Side-chain swaps in a minibinder against a Pantoea acyl-CoA thioester hydrolase

The target was an acyl-CoA thioester hydrolase from Pantoea, possibly a single domain of it: MFSKSYAVDPQHIDFQGVMDGLFYPFYFEWARHAYFSEEFGINLDQLFELGHMYVVLEYRMKFKKSVHRNETVVITCHVEKHEKPTRVNVVQKMFVDGVIAAEGNFVCTCMIKGRPSIPQVIKNLI

The starting binder was: MIEEYEFPGARVVVELLDEDAGDTVEVEYDEDENDVTVTVRGPDYSNADPAAVRIRVVFKGES

This is the structural model for those sequences.
């Protein structure tokens, strides 16, 4: 399964010693963008230059335990079928020392001239 | 807007940083699993901007 590791940035840790929830989506996003590029060859900047806009329509994050200073997060990524055929679920899990700390589900689409779509390489897998 | 939630196992603060953007935020707590779910939804094919919502989750009893 695809995964990426990130050392927790000390600036993301609040005065109580835990990662501010504001930053979880950015860690998920970094891993998700790497996933698109490395697994599917999808570069979001190139899509934007072609007039294709990557959009996260909604996301759900489940917080299970705090992430602390000096920890490293490992984020896994995979895609799942969404009820609507023009959308895809990007499912992500965040681990610290092999213990799940958070989960994320990102409902994504690509807008092409105002119409939602998903890339064929992703559609073939779901 | 700032919403605070006091659950048996967690305290959650959610702040919507741009109320005019139209994003919606929902918070749910699972007492059996002691986990917190935050759902952020953008309006009508608009991006759900992660920078538009500040979320803080503090779990009780963590050492």
């Amino acid at each position: 399964m695809f995964s990426k590791s990130y050392a927790v940035d000390p600036q993301h840790i609040d005065f109580q010693g835990v990662m501010d929830g504001l930053f979880y989506p950015f860690y998920f996003e970094w891993a998700r963008h790497a996933y698109f590029s490395e697994e599917f060859g999808i570069n979001l900047d190139q899509l934007f230059e072609l007039g294709h806009m990557y959009v996260v329509l909604e996301y759900r994050m489940k917080f299970k335990k705090s992430v602390h200073r000096n920890e490293t997060v490992v984020i896994t990524c995979h895609v799942e079928k969404h009820e609507k055929p023009t959308r895809v679920n990007v499912v992500q899990k965040m681990f610290v020392d092999g213990v799940i700390a958070a989960e994320g589900n990102f409902v994504c689409t690509c807008m092409i001239k105002g119409r939602p779509s998903i890339p064929q390489v992703i559609k073939n897998l779901i | 807007m700032i919403e605070e939630y006091e659950f048996p196992g967690a305290r959650v603060v959610v702040e919507l940083l741009d109320e005019d953007a139209g994003d919606t935020v929902e918070v749910e707590y699972d007492e059996d699993e002691n986990d917190v779910t935050v759902t952020v939804r953008g309006p009508d094919y608009s991006n759900a901007d992660p920078a538009a919502v500040r979320i803080r989750v503090v779990f009780k009893g963590e050492s």

All structures and binding effects described here were predicted, and none came from measurement.

Once Asn47Leu was introduced, the binder was predicted to be neither tighter nor weaker. In a binder loop, Asn47 had hydrogen-bonded to the backbone of target Val56. Leucine cannot make that bond and leaned on target Val55 instead, perhaps an even trade. The starting design remained the reference, the best design so far.

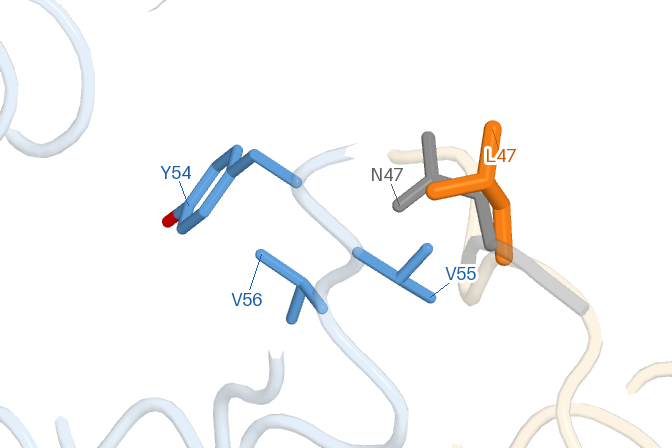
Asn47Leu, with the old side chain in gray, the new one in orange, and target Tyr54, Val55 and Val56 in blue. In every panel, a dashed line is a polar contact in that particular model; only those that persist from model to model count as bonds in the text.

On the matter of Asp35Pro, predicted binding suffered. Asp35, in the binder's fourth strand, had lain against target Lys62 and Lys64, forming a salt bridge with the latter. The mutant could not be placed reliably on the target. Proline lacks a backbone NH and may have distorted this strand, which paired with a target strand.

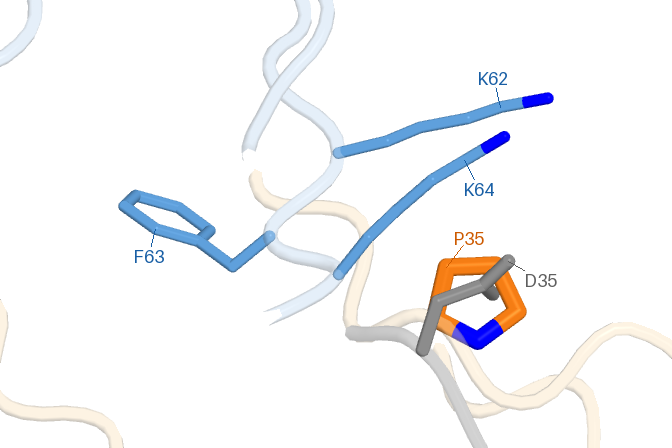
Asp35Pro beside target Lys62, Phe63 and Lys64.

On this prediction, Val36Met + Pro50Ala + Glu62Gln would make binding weaker. Binder Val36 had shared a backbone hydrogen bond with target Phe63, Pro50 had rested on target Pro25, and Glu62 had hydrogen-bonded to target Ser66. No dependable binding mode emerged, and no single swap could be blamed.

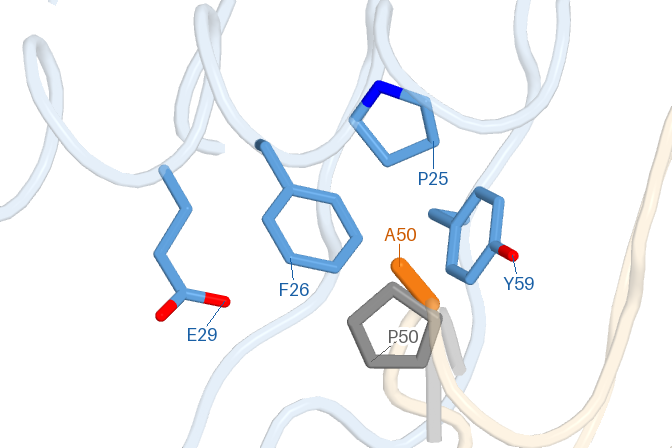
Pro50Ala near target Pro25, Phe26, Glu29 and Tyr59.

Predicted affinity after Asp35Ser stood above that of the reference. Serine stayed against target Lys62 and Lys64 but gave up the salt bridge, while binder Glu33 formed one with Lys62. Binder Asn47 and Ala48 lost their hydrogen bonds to target Val56, so the contacts explained the gain only partly. Taken with the proline result, this suggested that position 35 needed a strand-compatible backbone more than a charge. This mutant became the reference.

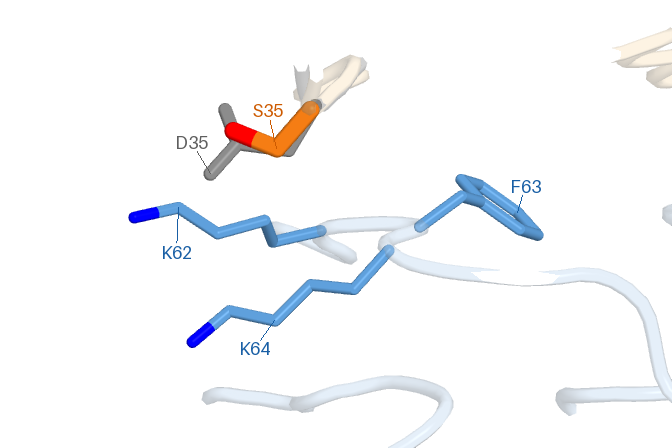
Asp35Ser beside target Lys62, Phe63 and Lys64.

At a quick pass, Val13Ser seemed neutral for predicted binding. Neither side chain at this site in the binder's second strand made lasting contact with the target. Binder Arg54 and Ile55 lost packing against target Leu22 and Gly21, at no apparent cost.

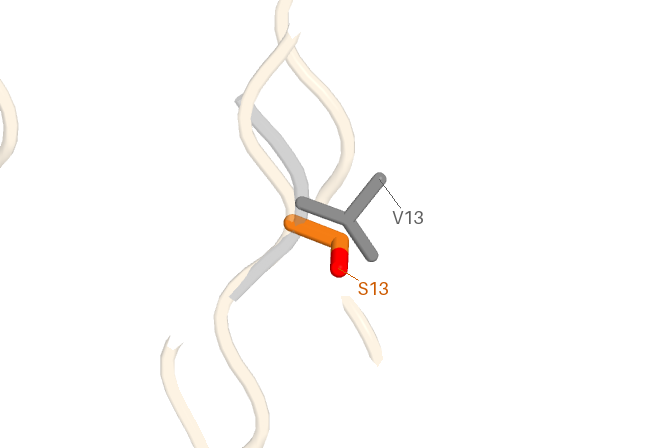
Val13Ser, with no target residue close enough to draw.

What Arg41Tyr + Gly42Trp + Phe59Thr produced was far weaker predicted binding, with no trustworthy model of the complex. Binder Arg41 had formed a salt bridge with target Glu58, Gly42 had grazed target Leu57, and Phe59 had covered target Phe63, Lys64 and Lys65. The lost charge, the added bulk or the missing aromatic ring could each have contributed.

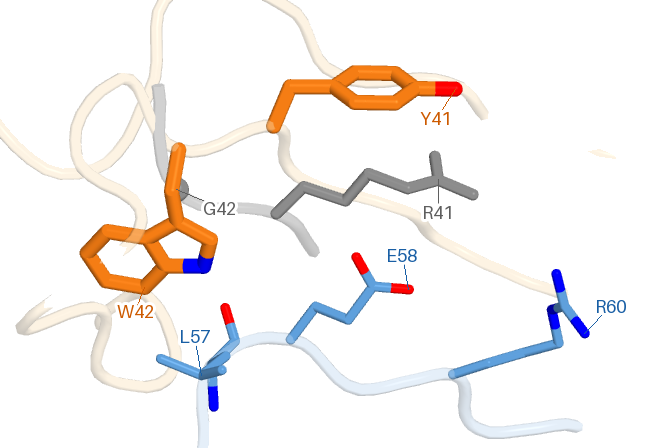
Arg41Tyr + Gly42Trp laid onto the earlier design's pose, near target Leu57, Glu58 and Arg60.

Once Thr39Tyr + Tyr45Thr + Arg56Asn was introduced, modelled binding stayed about the same. The new tyrosine on the fourth strand settled against target Arg60, which threonine had only brushed. Loop position 45 lost its contacts with target Arg87 and Met111, and position 56 exchanged a salt bridge with target Asp14 for a hydrogen bond to Asp20. Gains and losses may have cancelled.

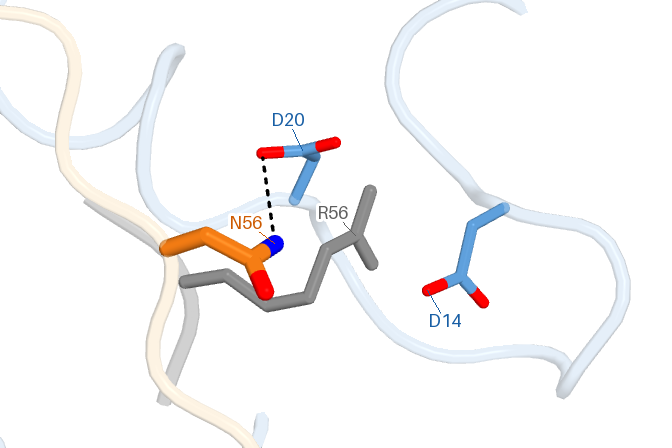
Arg56Asn near target Asp14 and Asp20.

On the matter of Asn34Ile + Val38Ala + Glu62Asp, predicted binding suffered badly, and the binder's placement became uncertain. Binder Asn34 had been marginal to the interface, but Val38 had backbone-bonded to target Met61 and touched Phe63, and Glu62 had hydrogen-bonded to target Ser66. Shortening these two side chains plausibly cost packing and reach, though the effects were not separated.

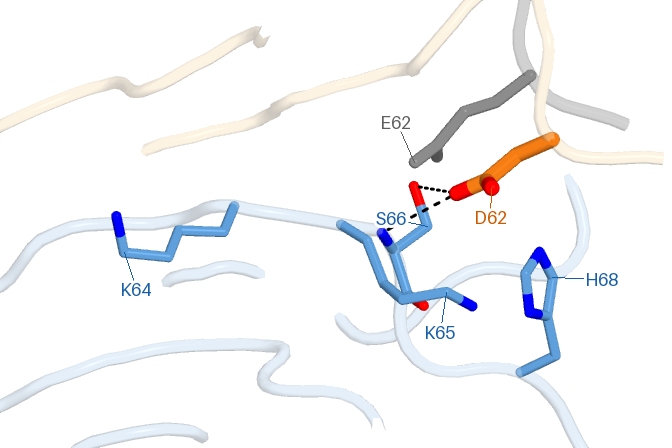
Glu62Asp near target Lys64, Lys65, Ser66 and His68.

On this prediction, Asn47Ser + Asp49Asn + Arg56Gln would make binding little different. The binder lost Asn47's contact with target Met111, Asp49's hydrogen bond to the target Val56 backbone and Arg56's salt bridge with target Asp14. The replacements only skimmed the surface, suggesting that these polar contacts were worth little, as is common where water competes.

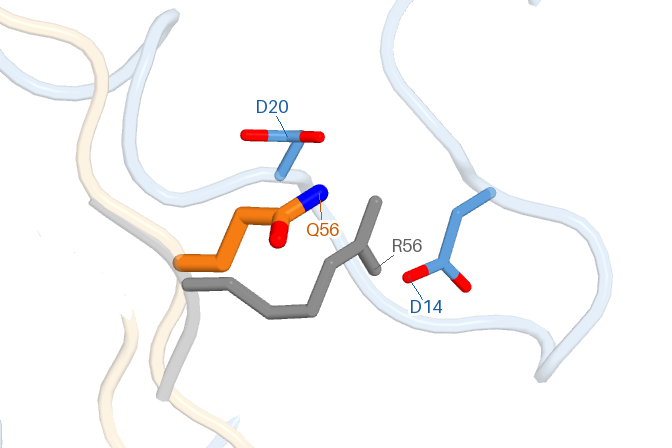
Arg56Gln near target Asp14 and Asp20.

Predicted affinity after Asp49Asn alone stood level with that of the reference. This loop residue again let go of target Val56, but binder Asn47 and Ala48 regained their hydrogen bonds to it, and Tyr45 regained one to target Arg87. The loop apparently had comparable ways of holding on. The reference still carried only Asp35Ser.

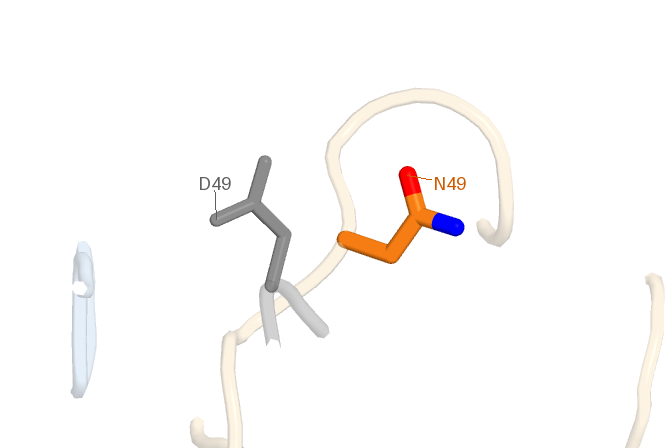
Asp49Asn, with the old binder laid onto the new pose and no target residue close enough to draw.

At a quick pass, Gly42Ala + Ala51Arg + Val58Leu seemed to help predicted binding greatly. Ala42 made a backbone hydrogen bond with target Leu57, Arg51 reached target Phe26 where alanine had held nothing, and Leu58, in the fifth strand, closed the gap to target Gln16. The hydrogen bonds from binder Tyr45, Asn47 and Ala48 also returned, although their return with Asp49Asn had brought no gain. Alanine may have stiffened the loop while the longer side chains added contact area. Credit could not be divided, and all three swaps entered the new reference.

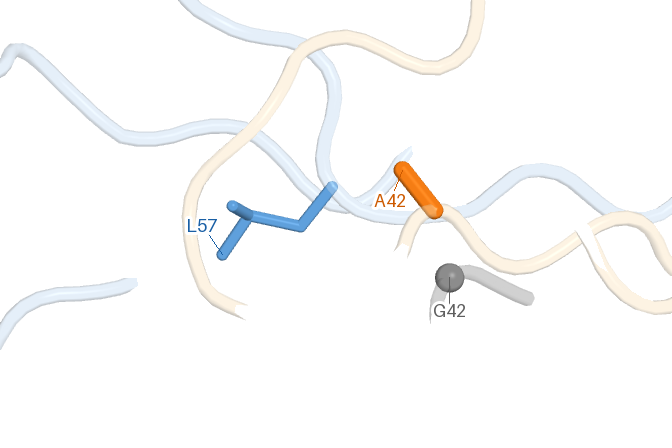
Gly42Ala beside target Leu57.

What Asn47Lys produced was much weaker predicted binding. Lysine dropped the hydrogen bond to target Val56 and hardly touched that residue. Binder Tyr45 also lost its hydrogen bond to target Arg87, and Pro50 left target Pro25, though some packing appeared elsewhere. Leucine and serine had been tolerated in earlier backgrounds, so the lost asparagine bond alone seemed a poor explanation. A long, positive side chain may have unsettled the loop.

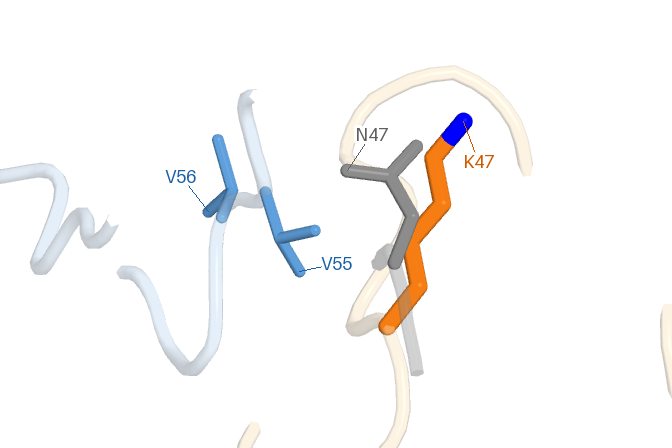
Asn47Lys beside target Val55 and Val56.

Once Arg41Ile + Val57Tyr + Glu62Asp was introduced, the binder was predicted to be weaker. Tyr57 kept valine's contact with target Phe63, reached Gly21 and hydrogen-bonded to Tyr24. However, Ile41 could not keep the salt bridge with target Glu58, and the shorter Asp62 retained its bond to the target Ser66 side chain but not to the backbone. These losses may have outweighed the new contacts.

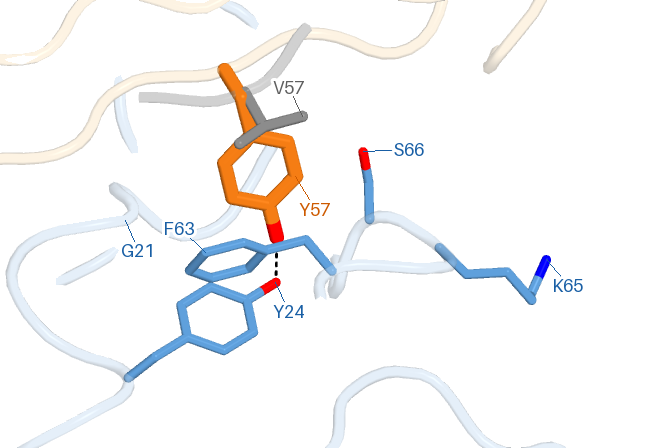
Val57Tyr among target Gly21, Tyr24, Phe63, Lys65 and Ser66.

On the matter of Thr37Leu + Val38Tyr + Ile55His, predicted binding suffered. Leu37 spread from target Arg60 to Met61 and Lys62, Tyr38 lay against target Phe63, and His55 added hydrogen bonds to target Leu22 and Tyr59. These richer contacts did not explain the decline. Crowding the paired strands, or burying a polar ring where isoleucine had sat, might have been costly.

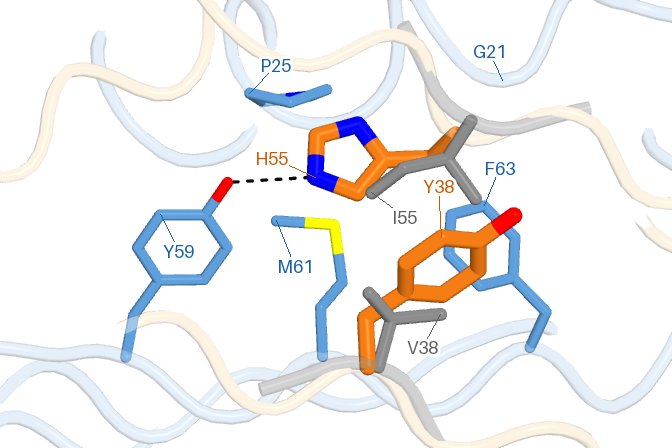
Ile55His + Val38Tyr among target Gly21, Pro25, Tyr59, Met61 and Phe63.

On this prediction, Glu4Arg + Val13Ser + Leu16Tyr would make binding stronger. These positions in the binder's first two strands had no persistent target contact before or after, and the only gain was binder Val38 meeting target Phe63. Any effect was presumably indirect, through the fold or overall charge. Val13Ser had earlier been neutral alone. All three swaps were carried into the new reference.

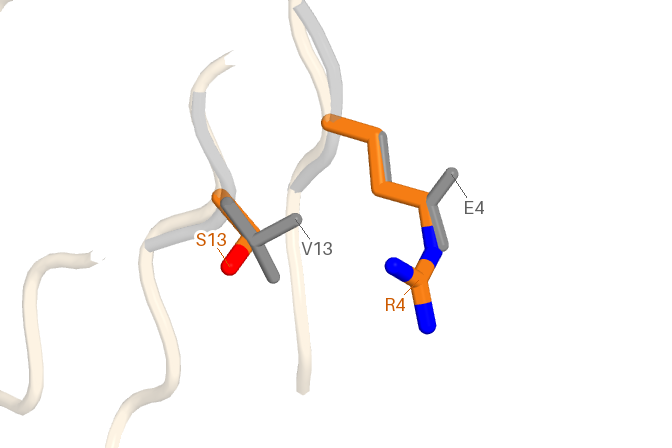
Glu4Arg + Val13Ser, with no target residue close enough to draw.

Predicted affinity after Tyr45Val + Arg51Val + Ile55Tyr stood far below that of the reference. Val45 kept target Leu57 and Met111 but lost Pro116 and the hydrogen bond to Arg87, and Val51 fell short of target Phe26. Tyr55 hydrogen-bonded to target Tyr59, as histidine had, while binder Asn47 and Ala48 released target Val56. The loop seemed to have loosened, but since Tyr45Thr had been tolerated in another combination, position 45 could not be singled out.

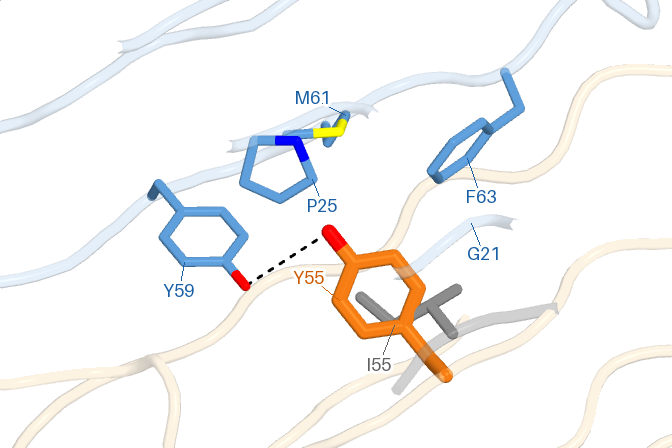
Ile55Tyr among target Gly21, Pro25, Tyr59, Met61 and Phe63.

The best design overall carried Glu4Arg + Val13Ser + Leu16Tyr + Asp35Ser + Gly42Ala + Ala51Arg + Val58Leu. It was predicted to bind far better than the starting binder, with a confidently modelled interface.

Its sequence was: MIERYEFPGARVSVEYLDEDAGDTVEVEYDEDENSVTVTVRAPDYSNADPRAVRIRVLFKGES

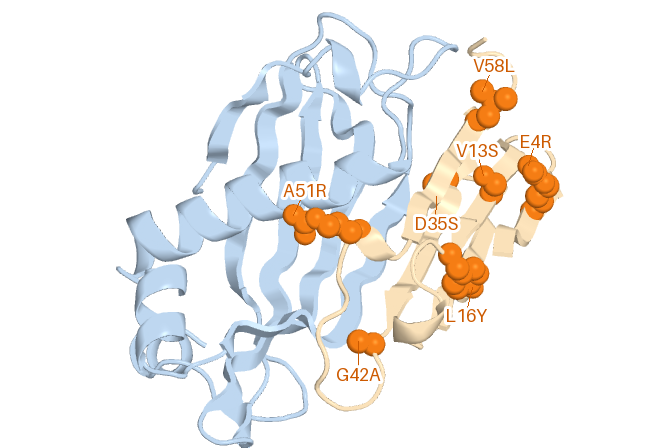
The whole final complex, with the target in pale blue, the binder in pale orange and side chains that differ from the start as orange spheres.

The predictions favored a binder that extended the target's sheet, with binder Val36, Val38, Val40 and Ala42 backbone-bonded to target Phe63, Met61, Tyr59 and Leu57. Hydrophobic side chains at binder 38, 55, 57 and 59 surrounded target Phe63. Around this core, the favored design had a small polar residue at 35, acidic Glu33 facing target Lys62, basic Arg41 facing target Glu58, and Glu62 long enough to reach the target Ser66 backbone. In the loop, Tyr45 spanned target Leu57, Met111 and Pro116, Asn47 and Ala48 held target Val56, and Pro50 and Arg51 covered target Pro25 and Phe26. Binder positions 49 and 56 appeared more forgiving.

The predictions most clearly disfavored proline at 35 and lysine at 47, each tested alone. With less certainty, because the swaps came in groups, they disfavored losing Arg41, shortening Glu62, shrinking or enlarging Val38, and putting a polar ring in place of Ile55.